Side-chain changes in a nanobody against an Alistipes DUF4251 protein

The starting design was a nanobody (VHH) modelled against a DUF4251 domain-containing protein from Alistipes. All structures and binding outcomes here were predicted by computation rather than measured.

Target sequence: MKRFLLSLFALCGAVAAATAQEEPLKLPEPEFIGQTLAVLPDDTTEQLVQESLTPRHRSSTGQKLFGIGRDHIEEMTLNGTQARNRFRKDDGIAFIVRVPDNGIDPMSVISVFRFKVKKKKRVAEYASVGTFGDRQRNTLERQPFTSRRFGVSSYLIVLRDVEPGEYGITVDALGSLNVSTFGVDE

Starting design: QVQLVESGGRLVQTGGSLRLSCAASGDTDMLFYMGWFRQAPGKEREFVAAINLIFNKLYYADSVAGRFTISRDNAKNTVALQMNSLKPEDTAIYYCAASDEYDSPRGMDYWGQGTQVTVSS

Here is the predicted structure of the unmutated complex.
């Protein structure tokens, strides 16, 4: 019997007695690197749907007003305007993200970003070239999060100041176009 | 690095009420749980109540369920324990505790100094 369970013998059913201290031990890591599980209030998990991003280069010539604006835009797109997995803004929003090595700074391997919803698609801009030839990279609308190591090769992340919208999570070290998606509602 | 400071412990009569407070300071954004434990003389420290700081889910020991209420003031990084219908067996030192590890039940990582609650007959 594990040491922690012995402290619970005075309580009526071990599960209820162990709630604050025991339940985190029961949450799984995602089965494969690059997958994401949402943590639910009942201490269960639900896997986020992964979708395949389509790279797109777009000219913004119609958006130039008075010679000012972005000439070229690099985008990633998804079909449809809403993710399948949905969470409320005012509920806590937390994920377990499986990464290659949870000894690496999570800010360097995990990206959480917001899509813009356009013409029945979700669109994420990640690079552009301006009217004066300036190139901007990493122009994703990033969502702040806090993180802690979880299990063997995961991070538990908690979103901060999240707004309603459509979001993606990527593991940058994979070099793939797969994104775990979720939506946030009021 | 998180510091926890309890307040509110005092002498009360059986059947009375008392509110304990715990103020957290430091890297409080990394906390997943805050809660209360108590230790009576000659006994082991025991769980009283906790709150999951992500989902605001509340947990109670059976011995206090229905009598004690844990709550959180997000604006002040304060967790409170409202204790009603107090009994002599509730007499103990009450400790605030916090965890920054979601999956470690041994990981109440931070402890306050304790505040004495005494319930007289």

Numbering runs sequentially along each chain, not by an antibody scheme. In the binder's CDR1 loop, Asp29 formed a salt bridge with target Arg160, while Met30 and Phe32 leaned on target Arg148. In CDR2, Ile54 lay against target Gly92, Ala94 and Val158, Phe55 covered a neighbouring patch around target Val39, and Lys57 paired with target Asp43. In CDR3, Asp100 paired with target Arg148, and Tyr102 rested on target Leu27, Val39 and Leu156. This design was the first baseline, the running best from which each mutant was made and against which it was judged.

1. D103F made the nanobody far less likely to bind, by the model. Binder Asp103 had rested against target Phe150. A second aromatic ring might seem a natural partner there, but the mutant could not be placed reliably, leaving no contacts to explain the loss.

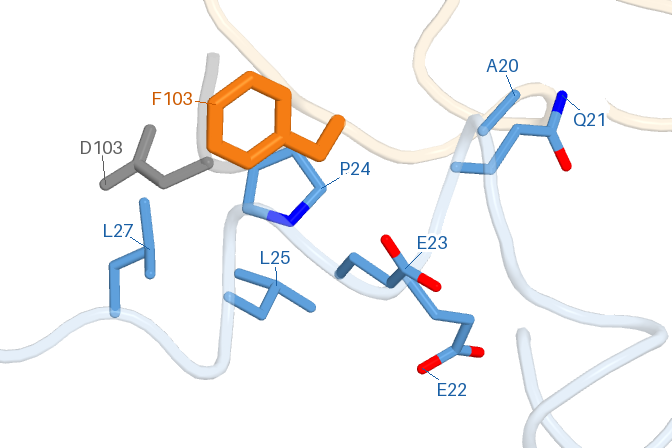
D103F laid onto the earlier pose near target Ala20 to Leu25 and Leu27, with the old side chain gray, the new one orange and target residues blue. Only one of the repeated predictions is pictured each time, with dashes for its possible hydrogen bonds; some don't hold up in repeat predictions, and the text doesn't count them.

2. With I54Y, predicted binding was much weaker. Binder Ile54 had fitted against target Gly92, Ala94 and Val158, and no dependable pose emerged with tyrosine. This nonpolar patch may suit a compact aliphatic group better than a long ring tipped with a hydroxyl.

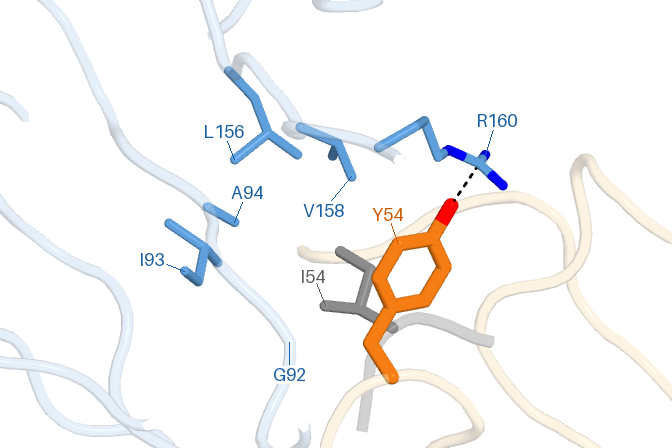
I54Y beside target Gly92, Ile93, Ala94 and Val158.

3. D100A left predicted binding about the same, and the baseline stood. Binder Asp100 had lain against target Arg148, making a salt bridge and a backbone hydrogen bond; alanine only grazed that residue in a shifted pose. The ion pair apparently added little overall, as often happens when water competes for charged groups.

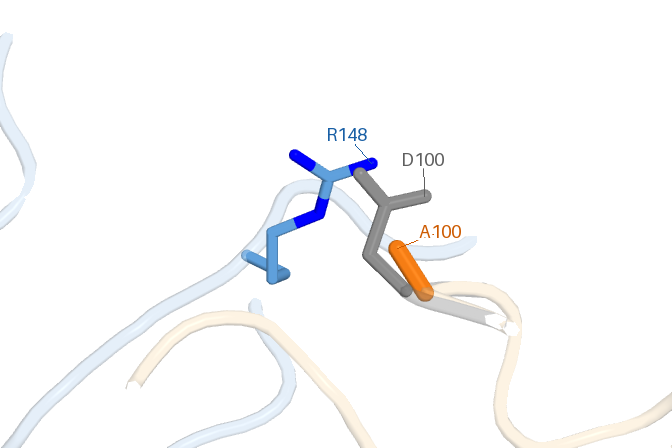
D100A near target Arg148, with the old binder laid onto the new pose.

4. The D103K mutant was predicted to bind more tightly and became the baseline. The pose shifted, and binder residue 103 left target Phe150 to lie against Pro24 and form a backbone-to-backbone hydrogen bond with Leu25. Binder Asp29 also gained a backbone hydrogen bond to target Arg160. Lysine may suit this target loop because Glu22 and Glu23 make it acidic, although it formed no salt bridge with them.

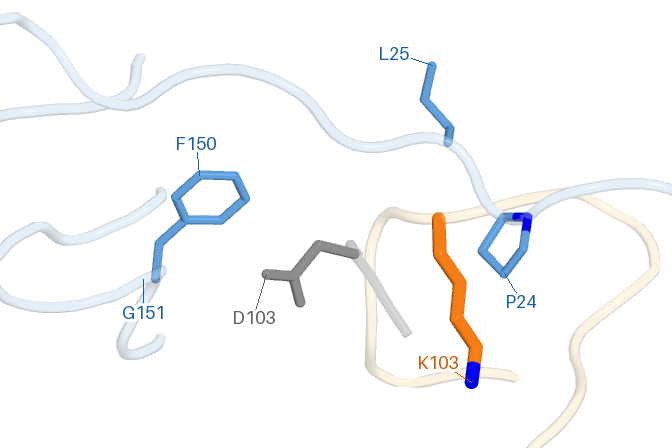
D103K with target Pro24, Leu25, Phe150 and Gly151.

5. S104G made binding more likely, by the model, and was carried forward. Binder Ser104 had only brushed target Pro24, glycine only brushed target Leu25, and binder Tyr102 lost its hydrogen bond to target Asp43. These contacts do not explain the gain. Glycine may have let CDR3 adopt a more comfortable backbone shape.

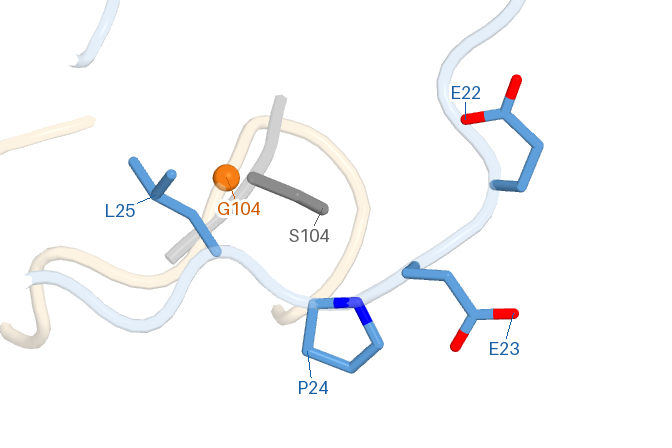
S104G beside target Glu22, Glu23, Pro24 and Leu25.

6. Together, D100W, Y102H and K103H weakened predicted binding greatly. In the baseline, binder Asp100 engaged target Arg148, Tyr102 covered target Leu25, Leu27, Val39 and Leu156, and Lys103 bonded to the target backbone. The mutant had no reliable pose. A smaller, more polar histidine may have served the hydrophobic cluster poorly, but the three changes cannot be separated.

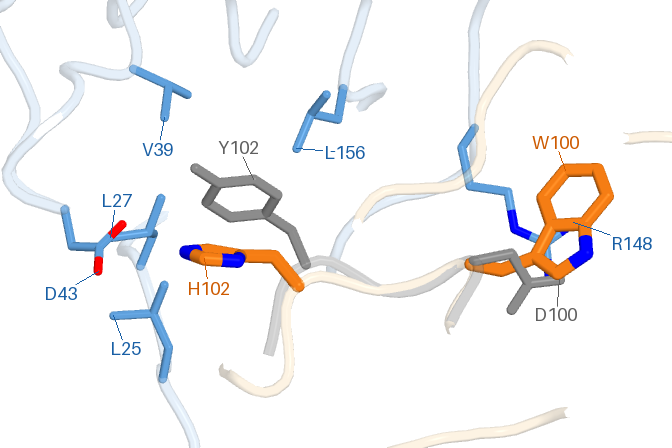
Y102H and D100W laid onto the earlier pose, with target Leu25, Leu27, Val39, Asp43, Arg148 and Leu156.

7. R106L was about as likely to bind as the baseline, by the model, and was not kept. Binder Arg106 had touched target Gln21 and hydrogen-bonded to its backbone, whereas leucine lay against target Phe4 and Glu22. One set of contacts seemed to substitute for the other.

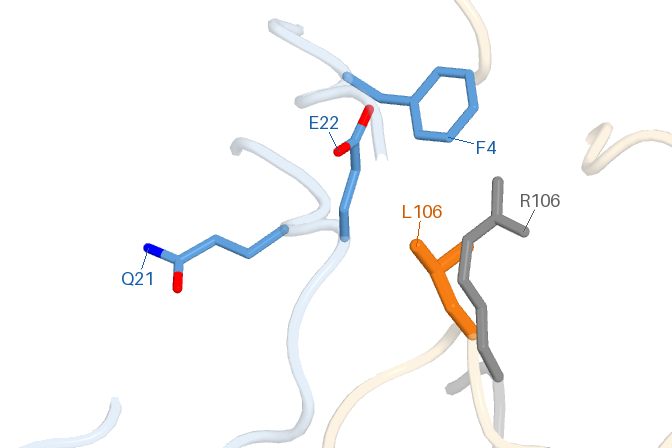
R106L with target Phe4, Gln21 and Glu22.

8. F55S was predicted to bind far more weakly. The ring of binder Phe55 had covered target Val39, Leu40, Pro41 and Gly92, and with serine the model found no convincing placement. A small polar side chain probably could not replace that nonpolar cover.

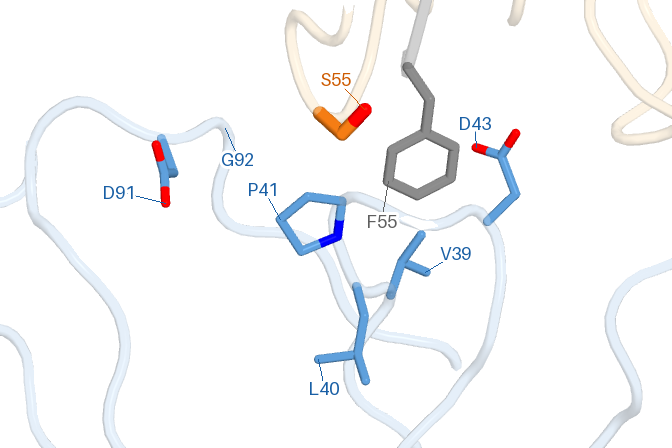
F55S near target Val39, Leu40, Pro41 and Gly92.

9. F55P made little difference to predicted binding, so phenylalanine stayed. Proline kept the contacts with target Val39, Leu40 and Pro41, though not Gly92. Other contacts rearranged: binder Tyr33, for instance, gained a hydrogen bond to target Asp43, while binder Tyr102 left target Leu25. Set beside serine, proline suggested that position 55 needed nonpolar contact more than aromaticity.

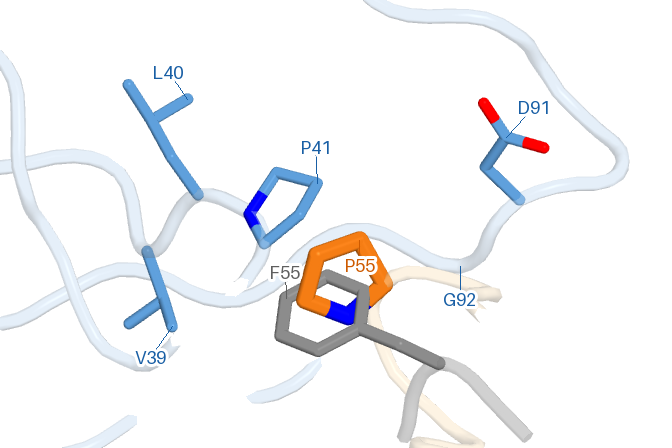
F55P near target Val39, Leu40, Pro41 and Gly92.

10. The mutant combining D29M, M30V and K103Y was less likely to bind, by the model, and was dropped. In a shifted pose, binder Met29 settled against target Arg160, which aspartate had only grazed in this baseline. Binder Val30 kept target Arg148 but lacked methionine's reach to Thr146 and Ser147. Binder Tyr103 retained the backbone bond to target Leu25. Reduced CDR1 contact or the lost lysine charge could have contributed, but neither was isolated.

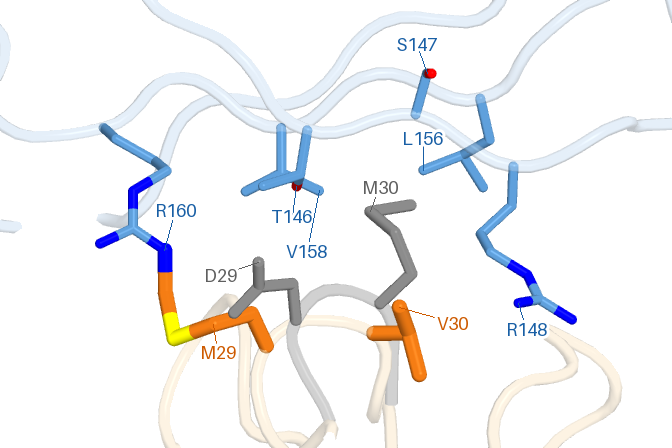
M30V and D29M with target Thr146, Ser147, Arg148 and Arg160.

11. After R106N, predicted binding was essentially unchanged, and arginine was retained. Binder Asn106 preserved the hydrogen bond to the backbone of target Gln21. Elsewhere, binder Tyr60 gained a backbone bond with target Ala18, and binder Met30 lost touch with target Thr146. Position 106 had now tolerated charged, nonpolar and neutral polar side chains.

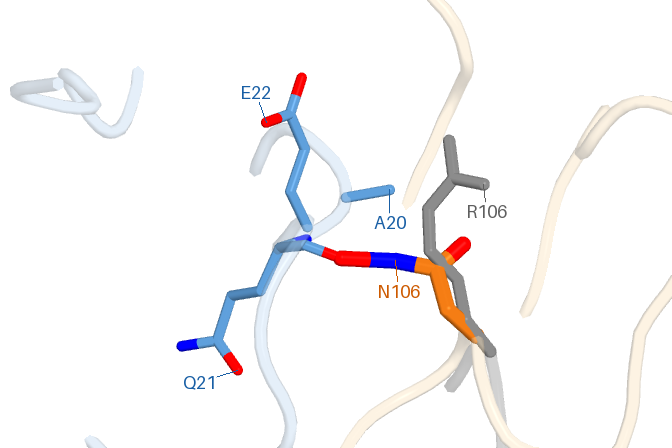
R106N beside target Ala20, Gln21 and Glu22.

12. Combining F55L, Y102V and K103L made binding far less likely, by the model. No trustworthy pose remained to compare with the nonpolar contacts of binder Phe55 and Tyr102 or the backbone bond of Lys103. All three replacements were hydrophobic, so hydrophobicity alone was evidently insufficient. Valine may have been too short at 102, though any of the changes could have been responsible.

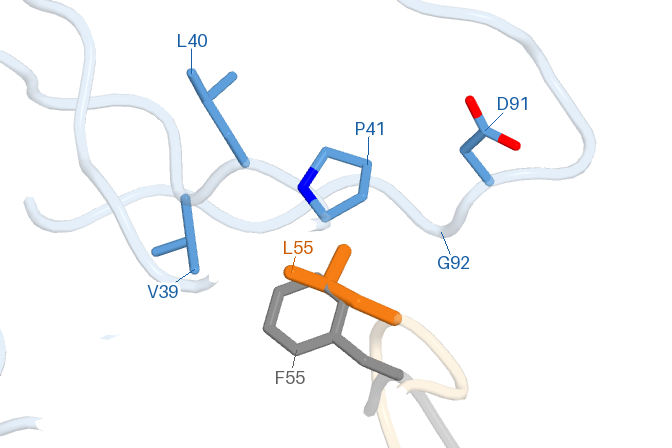
F55L near target Val39, Leu40, Pro41 and Gly92.

13. M30L, F32L and G107Y together gave tighter predicted binding, and all three entered the baseline. Binder Gly107 had made no lasting contact, whereas tyrosine lay along target Glu22, Glu23 and Pro24 and hydrogen-bonded to the Glu22 backbone. Binder Leu30 traded methionine's packing for a backbone hydrogen bond to target Arg148, and Leu32 kept target Arg148 but lost Leu156. Binder Asp100 let go of that arginine, while binder Asp29 bonded to it and formed a salt bridge with target Arg160. Binder Tyr102 regained its bond to target Asp43. The new tyrosine was a plausible contributor, but the credit belongs to the set.

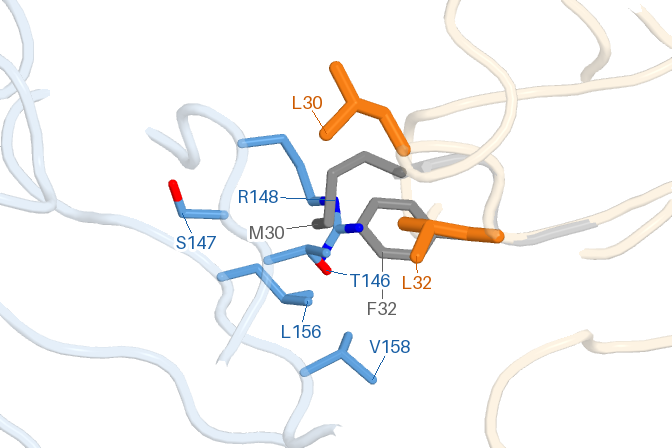
M30L and F32L near target Thr146, Ser147, Arg148 and Leu156, with the old binder laid onto the new pose.

14. Y59S had no clear effect on predicted binding and was not adopted. Binder Tyr59 had only skimmed target Asp43, and serine made no persistent contact. This ring at the edge of the interface apparently contributed little.

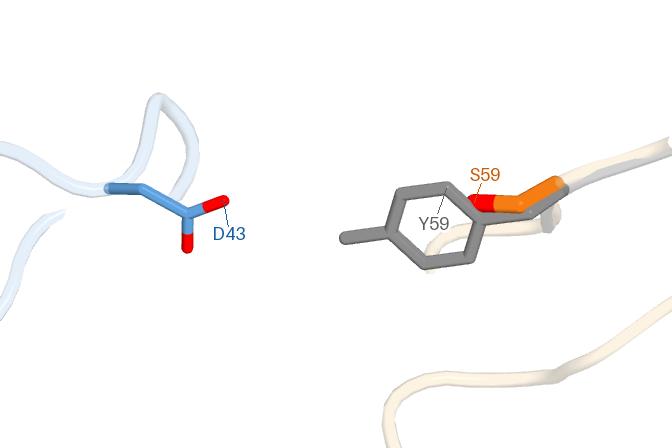
Y59S near target Asp43.

15. With F55Y, Y102W and K103S, the nanobody was predicted to bind more weakly, so the baseline held. Binder Tyr55 added hydrogen bonds to the backbone of target Val39 and Ala94. Binder Trp102 exchanged target Leu25 for Ala94, and binder Ser103 kept its backbone bond but left target Pro24. Among other rearrangements, binder Asp29 lost its bonds to target Arg148 and Arg160. The new hydrogen bonds seemingly did not repay the losses, though no single change could be blamed.

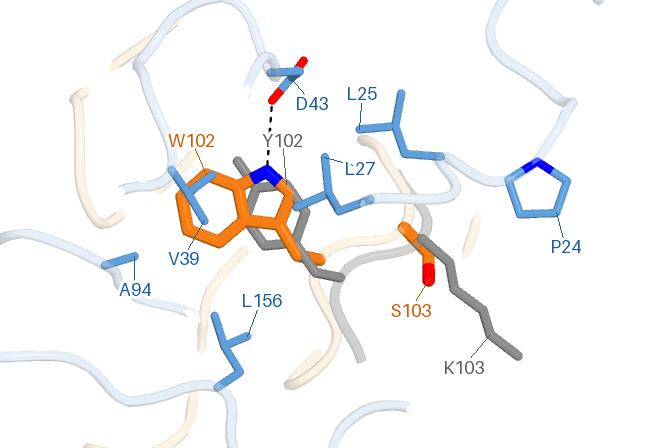
Y102W and K103S with target Pro24, Leu25, Leu27, Val39, Asp43, Ala94 and Leu156.

16. G104V left the nanobody much less likely to bind, by the model. Valine pressed against target Leu25, which glycine had hardly reached, but the pose shifted. Binder Lys103 lost its backbone bond with that leucine, and binder Tyr107 came away from target Glu23 and Pro24. The branched side chain probably disturbed the fit between the two loops.

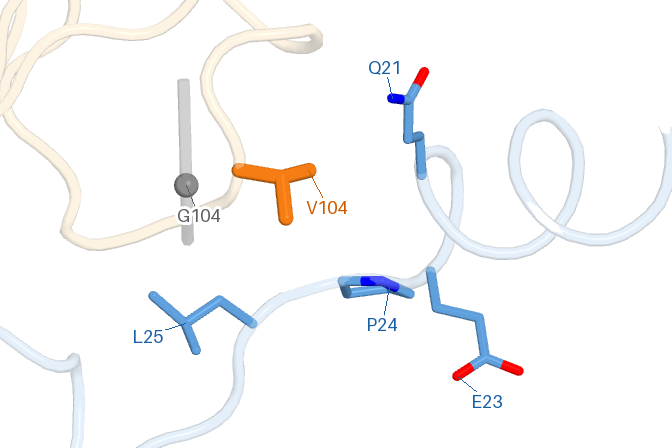
G104V beside target Gln21, Glu23, Pro24 and Leu25.

17. G104R was predicted to bind far more weakly. Unlike glycine, arginine lay against target Pro24 and Leu25 and hydrogen-bonded to the Glu23 backbone. Yet binder Lys103 again lost its backbone bond, and binder Tyr107 lost its bond to target Glu22 and its contact with Glu23. Two very different side chains had gained contacts at their neighbours' expense, suggesting a need for glycine's small size or backbone freedom.

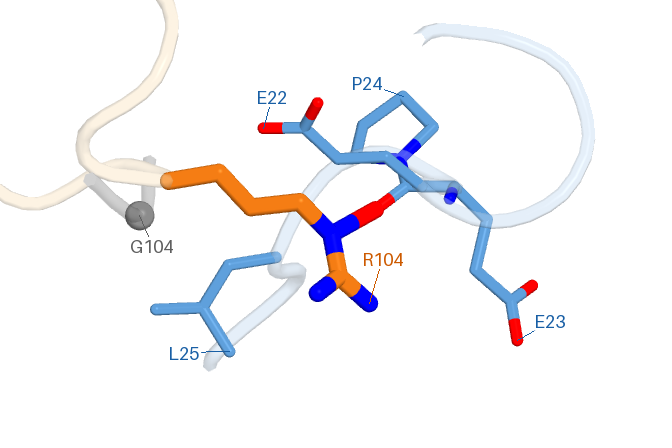
G104R beside target Glu22, Glu23, Pro24 and Leu25.

The best design overall was mutant 13, carrying M30L, F32L, D103K, S104G and G107Y. It was far more likely to bind than the starting design, by the model, and its interface was predicted with confidence.

Final design: QVQLVESGGRLVQTGGSLRLSCAASGDTDLLLYMGWFRQAPGKEREFVAAINLIFNKLYYADSVAGRFTISRDNAKNTVALQMNSLKPEDTAIYYCAASDEYKGPRYMDYWGQGTQVTVSS

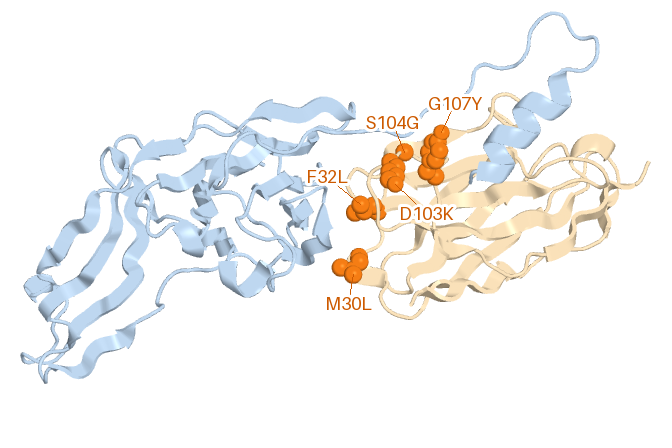
The whole final complex, with the target pale blue, the binder pale orange and the side chains that differ from the start as orange spheres.

The predictions favored nonpolar cover over the target's strands: compact Ile54 against target Ala94 and Val158, phenylalanine or proline at binder position 55 over target Val39 to Pro41, and Tyr102 across target Leu25, Leu27, Val39 and Leu156, although that tyrosine was never changed alone. Along the target loop from Glu22 to Leu25, they favored binder Lys103 with its backbone bond, followed by Gly104. Binder Tyr107 on that loop was favored as a set with Leu30 and Leu32 beside target Arg148. Binder positions 59, 100 and 106 tolerated the single changes tried. The choices to avoid, by these predictions, were tyrosine at 54, serine at 55, phenylalanine at 103, and side chains at 104 that cost the backbone pairing with target Leu25.